# Side-chain changes in a minibinder against a Neisseriaceae phage associated protein

The binder covered a mixed surface on its target, a phage associated protein from Neisseriaceae. A helical stretch with exposed nonpolar side chains ran into a glycine-rich loop, with charged and polar residues around the edges.

Target sequence: MMDKNQLEQEFHKAMLNIYQEALNLPQPYKATRFLQIVNEFGGKEAADKLLSTGEKKTQTGFTELILSGGGVHALKYSMEYLVLQKPWCDLFTEEQLAVARKRLERVGFVSPK

Starting minibinder, 78 residues: MSDSEKRRLAAKEMLRVAWAKFGDELKSLTREEVKEPVAIVYVQVQRTIQAEGVSLQIVINGMKDFHAALLEELFPGQ

The predicted pose of the binder on its target:
């Protein structure tokens, strides 16, 4: 069973992975600002920052991810989708998870497929 | 129906849905702010059009045409 520090290390890797997966979309999306924040602060703190003020930085990247061509499929590579999945949701408060859910719902995303 | 015609119909449908859903609210947006309504309409129409057997690439191209057409309607000559 993973302790909190180990879980955060694995979450950091998961955040880097969604950056890589966005590059594999039919029209690749290079999330440079996302990668910079993750590298500078680590995955957990990066997600905390993106969920706390998130509308400007995350809204821009979130919208661009959709418009990169994947549409609803591209949302599976968003930070908002990632934080809602087990085991990552255990790192976040209900307030943070509610923000992520509301952002996904605003663009019509319904439950992970 | 040709891929070109499917693309045109996809863009036409997205433009129709954008005006139906947002209306005059679109006229107060900047070019950057238009991107969110475009994304919302794209996701909504993508589901319907792909269920009809239209390829993802055709829908993507239709979305790009829709975005350009909406920008031209909102910001003519820019």
């Amino acid at each position: 069973m993973m302790d909190k520090n180990q879980l955060e290390q694995e979450f950091h890797k998961a955040m880097l992975n969604i950056y890589q997966e966005a590059l594999n979309l039919p029209q690749p999306y290079k999330a440079t600002r996302f990668l910079q924040i993750v590298n500078e602060f680590g995955g957990k703190e990066a997600a905390d920052k993106l969920l706390s003020t998130g509308e400007k930085k995350t809204q821009t990247g979130f919208t661009e991810l959709i418009l990169s061509g994947g549409g609803v499929h591209a949302l599976k590579y968003s930070m908002e989708y990632l934080v809602l999945q087990k085991p990552w949701c255990d790192l976040f408060t209900e307030e943070q998870l509610a923000v992520a859910r509301k952002r996904l719902e605003r663009v019509g995303f319904v439950s992970p497929k | 129906m040709s891929d070109s015609e499917k693309r045109r119909l996809a863009a036409k449908e997205m433009l129709r849905v954008a005006w139906a859903k947002f209306g005059d609210e679109l006229k107060s947006l900047t070019r950057e702010e238009v991107k969110e309504p475009v994304a919302i309409v794209y996701v909504q129409v993508q589901r319907t059009i792909q269920a009809e057997g239209v390829s993802l690439q055709i829908v993507i191209n239709g979305m790009k045409d829709f975005h350009a057409a909406l920008l031209e309607e909102l910001f003519p000559g820019q």

Binder helix 3 supplied most of the starting interface. Its A39, I40, Y42 and V43 lay against a patch formed by target I66, L67, G71, V72 and V107, while its K35 and E36 formed salt bridges with target E64 and R106, respectively. Binder helix 4 reached target P26, Q27 and L67.

All structures were computed, so every effect on binding is a prediction rather than a measurement. Each step changed the best binder so far, called the reference, and was compared with it.

## 1. I49→M + Q50→E + I60→F

In the starting binder, I49 and Q50 on helix 3 made no lasting target contact, and I60 on helix 4 rested against target Q27. Together, the changes were predicted to improve binding, and the variant became the reference.

E50 formed a hydrogen bond with target H73, and F60 spread across target Q27, S68 and G69. M49 remained unengaged. The new polar partner and the broad ring may both have helped, but their shares could not be separated.

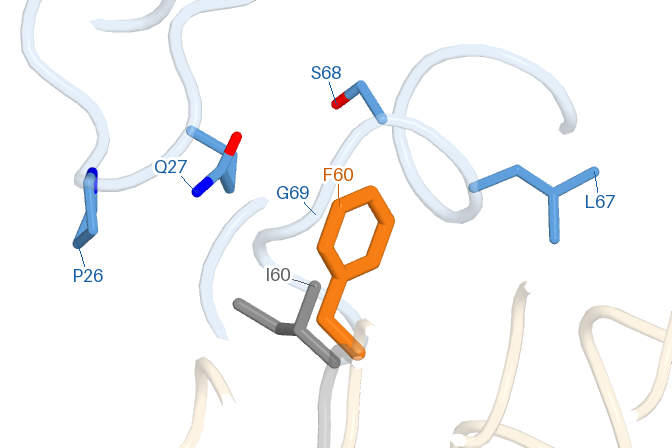
I60→F near target Q27, S68 and G69, with the old side chain gray, the new one orange and target residues blue. The close-ups each come from a single predicted structure, whose polar contacts are dashed; the text goes by what most predictions agree on, which may be fewer bonds.

## 2. R47→I + Q57→L

Binder R47 donated a hydrogen bond to the backbone of target G108, and binder Q57 was hydrogen-bonded to target Q27. Predicted binding stayed about the same, so the reference was kept.

I47 only grazed target V72, while L57 lay against target Q27 and binder L56 gained contact with target P26. Either the lost hydrogen bonds were worth little or the nonpolar contacts made up for them.

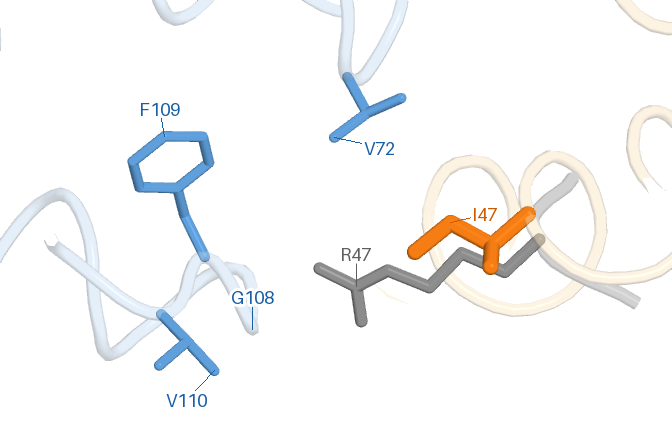
R47→I with target V72, G108, F109 and V110.

## 3. Y42→W

Binder Y42 sat against target I66 and G71 and made a hydrogen bond to the backbone of target G69. The tryptophan variant was expected to be a stronger binder and was carried forward.

W42 bonded instead to the backbone of target I66 and covered target I66, L67, G70 and G71. Binder V38, V43 and Q46 gained contacts, although F60 lost target S68 and G69. Glycines leave the backbone accessible to a flat ring, and the larger indole probably seated helix 3 more snugly there.

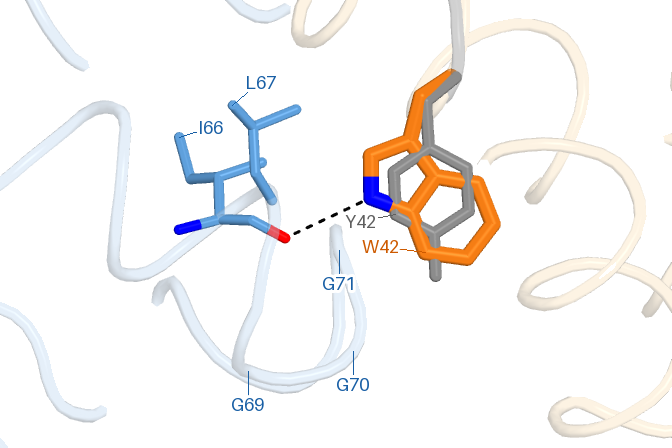
Y42→W beside target I66, L67, G69, G70 and G71.

## 4. L56→I + Q57→G

On binder helix 4, L56 touched target P26, G70 and H73, and Q57 shared a hydrogen bond with target Q27. This pair was predicted to impair binding and was dropped.

I56 kept the same partners and binder F60 regained target S68, but G57 hardly reached target Q27. The missing side chain may have mattered, as may helix stability, since glycine and isoleucine both favor a helix less than the residues they replaced.

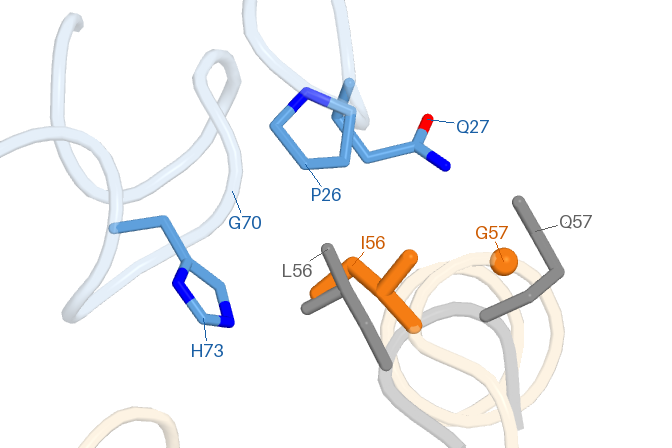
L56→I + Q57→G with target P26, Q27, G70 and H73.

## 5. S4→E + W42→Y + M63→R

Binder S4, on helix 1, had no regular target partner. W42 covered target I66, L67, G70 and G71, and M63 on helix 4 leaned on target L67. The result was expected to be a much weaker binder, and the reference stood.

The variant could not be placed reliably on the target, leaving no contacts to interpret. Tyrosine had already been accommodated at position 42, so suspicion fell on R63, which would bring a charge against nonpolar target L67. That change was not tested alone.

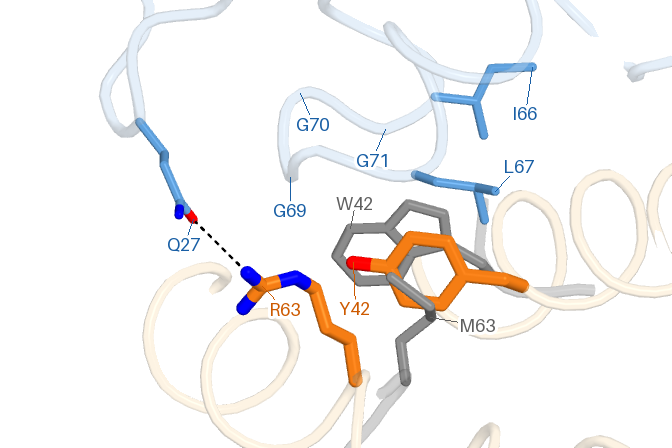
W42→Y + M63→R near target I66, L67, G70 and G71.

## 6. K35→V + L56→I

Binder K35 paired with target E64 and lay along target L67, while L56 met target P26, G70 and H73. The changes were predicted to impair binding severely, and neither was kept.

No dependable bound arrangement emerged. Valine and isoleucine both branch next to the backbone, which may have suited these helical sites poorly, but the loss could not be assigned to either one.

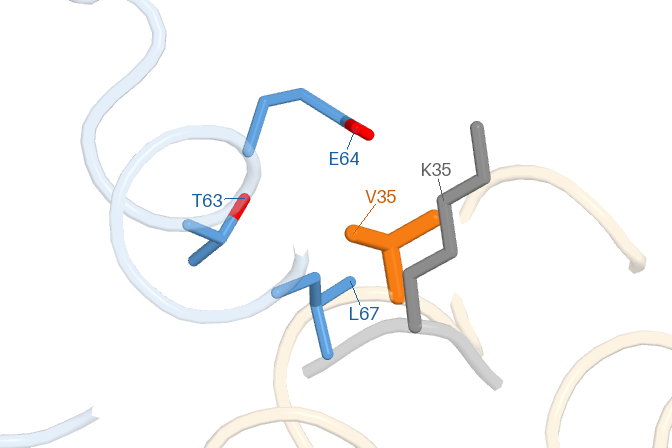
K35→V with target T63, E64 and L67.

## 7. S4→E

Binder S4, which lay away from the interface, was now changed alone. Binding was predicted to be essentially unchanged, and serine stayed.

E4 found no target partner either, and binder I40 lost its contact with target R106 at no evident cost. This made S4→E an unlikely cause of the loss in step 5.

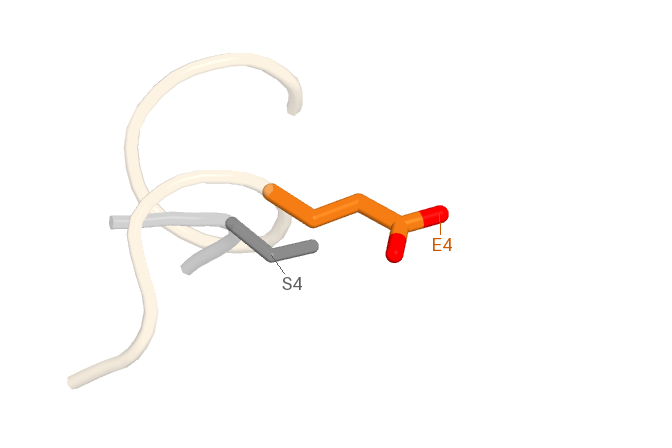
S4→E, with no target residue near enough to be drawn.

## 8. W42→Y + L56→F

Binder W42 made a hydrogen bond to the backbone of target I66 and spanned the adjoining glycine loop. L56 rested among target P26, G70 and H73. The combination was expected to be a stronger binder and became the reference.

F56 kept the leucine's partners and added target Q27. Y42 touched only target G70 and G71, and binder Q57 lost its hydrogen bond to target Q27. Because tryptophan had outperformed tyrosine in step 3, the wider reach of F56 probably drove the gain, though the two positions may have influenced each other.

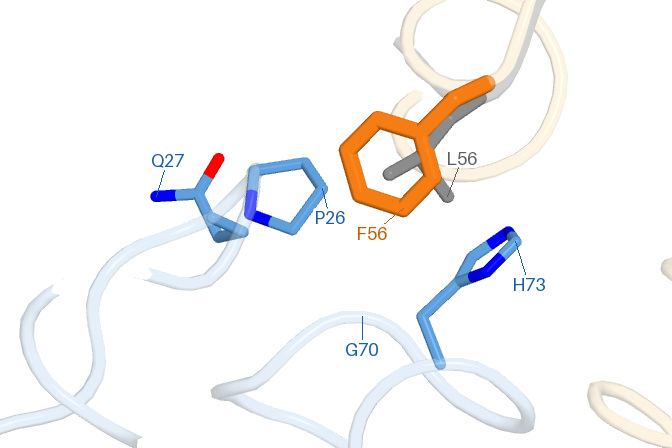
L56→F among target P26, Q27, G70 and H73.

## 9. E32→Y

Binder E32, on helix 3, placed its negative charge close to that of target E64. Replacing it made little difference to predicted binding, and the change was not adopted.

Y32 removed the like-charge pairing but settled on no target residue. The repulsion was perhaps mild to begin with, as is common where water screens surface charges.

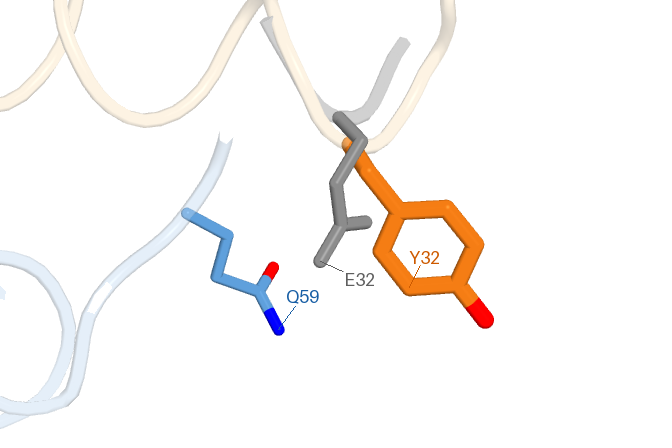
E32→Y with target Q59.

## 10. F60→P

The ring of binder F60 lay against target Q27. With proline there, the design was expected to be a far weaker binder and was set aside.

Its position on the target was too uncertain to read contacts from. Proline lacks the backbone NH needed for helical hydrogen bonding, so it probably distorted helix 4, which also carried F56 and M63.

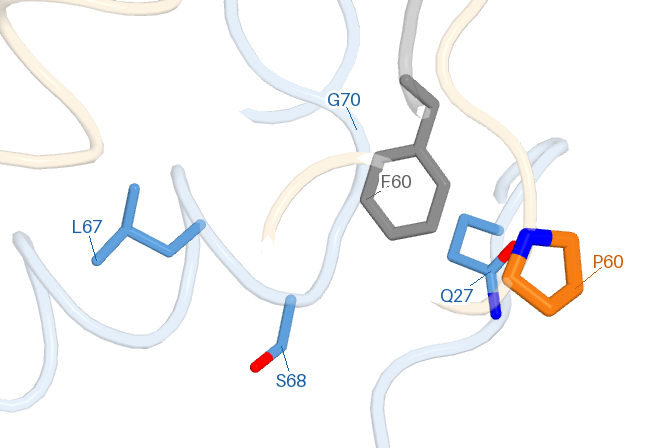
F60→P, overlaid on the reference's pose, with target Q27, L67, S68 and G70.

## 11. Q46→L + F60→H

Binder Q46 made hydrogen bonds to the backbone of target G70 and V72 and nestled against target G71 and V72. F60 touched target Q27. The pair was predicted to impair binding greatly, so the reference remained.

H60 still met target Q27, but L46 only brushed the target stretch from G70 to H73. A leucine side chain cannot hydrogen-bond to exposed backbone, making the lost amide the likelier cause, although a cost from H60 could not be excluded.

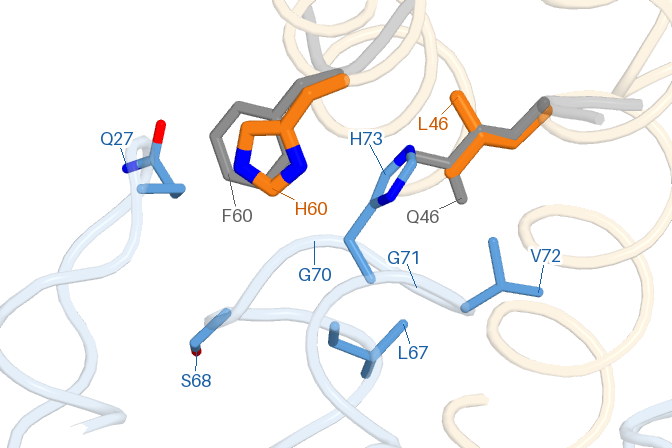
Q46→L + F60→H with target Q27, G70, G71, V72 and H73.

## 12. E50→L

Binder E50 lay against target H73 and formed a hydrogen bond with it. This single change was expected to give a much weaker binder and was rejected.

L50 made only glancing contact with target V72 and H73, and a new contact between binder Y42 and target I66 did not compensate. The histidine appeared to favor a polar partner, which supported a role for E50 in step 1.

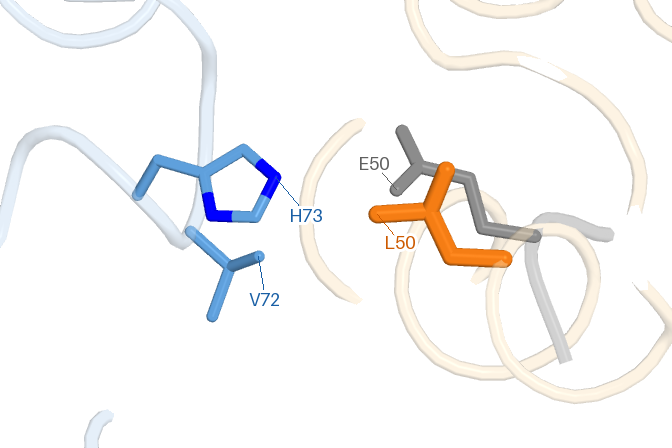
E50→L beside target V72 and H73.

## 13. K35→I

Binder K35 formed a salt bridge with target E64 and touched target L67. Isoleucine was predicted to impair binding sharply, and lysine was retained.

I35 rested on target T63 and L67, and binder E36 gained packing against target R106. The salt bridge was gone, but that need not have been the cause. As with valine in step 6, a nonpolar side chain branched near the backbone may have fitted poorly at this partly polar site.

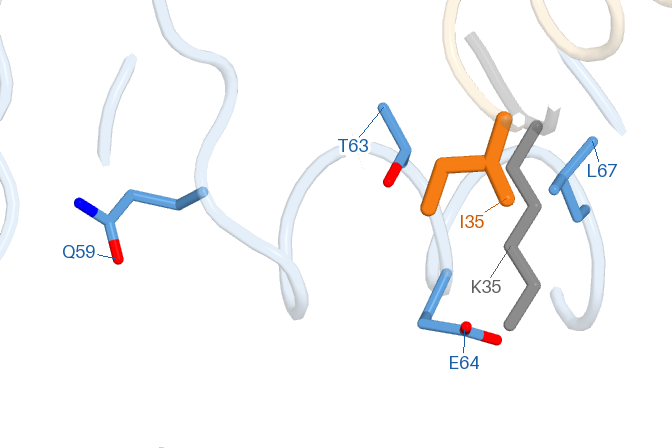
K35→I with target Q59, T63, E64 and L67.

## 14. A18→G

Binder A18 sat in helix 1 without a persistent target contact. The variant was expected to bind about as well as the reference, which was kept.

G18 was likewise out of contact. Glycine can loosen a helix, but any such effect apparently did not reach the binding face.

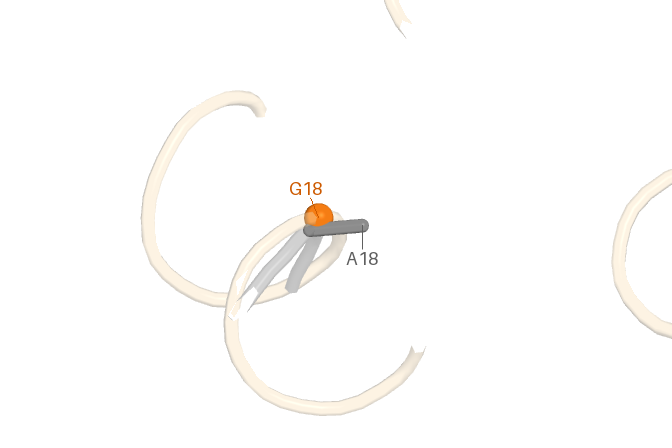
A18→G, with no target residue close enough to show.

## 15. R47→L + F60→Y

Binder R47 was hydrogen-bonded to the backbone of target G108, and F60 rested on target Q27. Predicted binding held roughly level, and neither change was carried forward.

L47 settled against target V72, while Y60 touched target Q27 and G70. As in step 2, the arginine's hydrogen bond seemed replaceable, though both times a second change could have masked a cost.

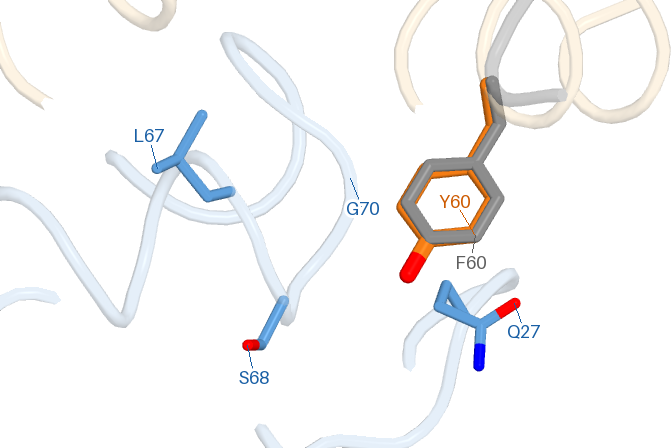
F60→Y near target Q27, L67, S68 and G70.

## 16. K35→N

Binder K35, with its salt bridge to target E64 and its contact with target L67, was changed to a shorter, neutral residue. Binding was predicted to be about the same, and the reference stayed.

N35 kept the contact with target L67 without forming a salt bridge. The charge therefore appeared dispensable, and the losses with isoleucine and valine more plausibly reflected their branching or lack of polarity.

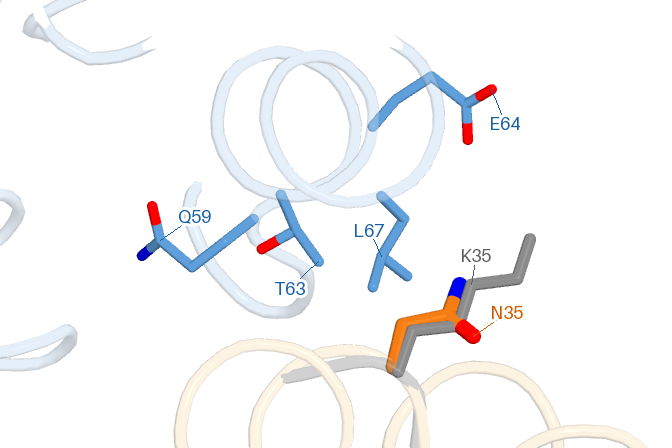
K35→N with target Q59, T63, E64 and L67.

## The best design and what the target favored

The best design was the reference from step 8, which carried I49→M + Q50→E + L56→F + I60→F, with position 42 back at tyrosine. Its interface was modelled with confidence, and it was expected to be a much stronger binder than the start.

Final sequence: MSDSEKRRLAAKEMLRVAWAKFGDELKSLTREEVKEPVAIVYVQVQRTMEAEGVSFQIVFNGMKDFHAALLEELFPGQ

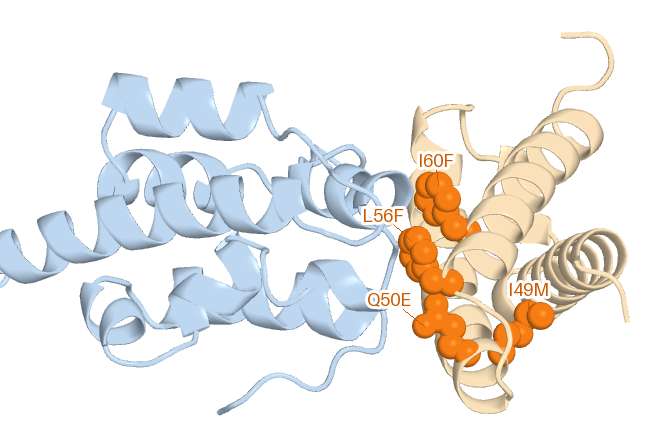
The whole final complex, with the target pale blue, the binder pale orange and side chains that differ from the start as orange spheres.

On binder helix 3, the predictions favored polar side chains where the target offered hydrogen bonds: E50 for target H73 and, less directly tested, Q46 for the backbone of target G70 and V72. Position 42 suited an aromatic ring over the target's glycine loop, with tryptophan ahead of tyrosine in the only direct comparison. Binder A39, I40 and V43 supplied nonpolar contact and E36 paired with target R106, though none of these was varied.

On helix 4, the predictions favored designs with aromatic rings at 56 and 60, near target P26 and Q27, and with M63 retained against target L67. Binder positions 4, 18, 32 and probably 47 tolerated the replacements tried, and position 35 accepted either lysine or asparagine.

The predictions argued most directly against isoleucine at binder position 35, leucine at 50 and proline at 60. From combined changes only, they also cautioned against valine at 35, leucine at 46, isoleucine at 56, glycine at 57 and arginine at 63.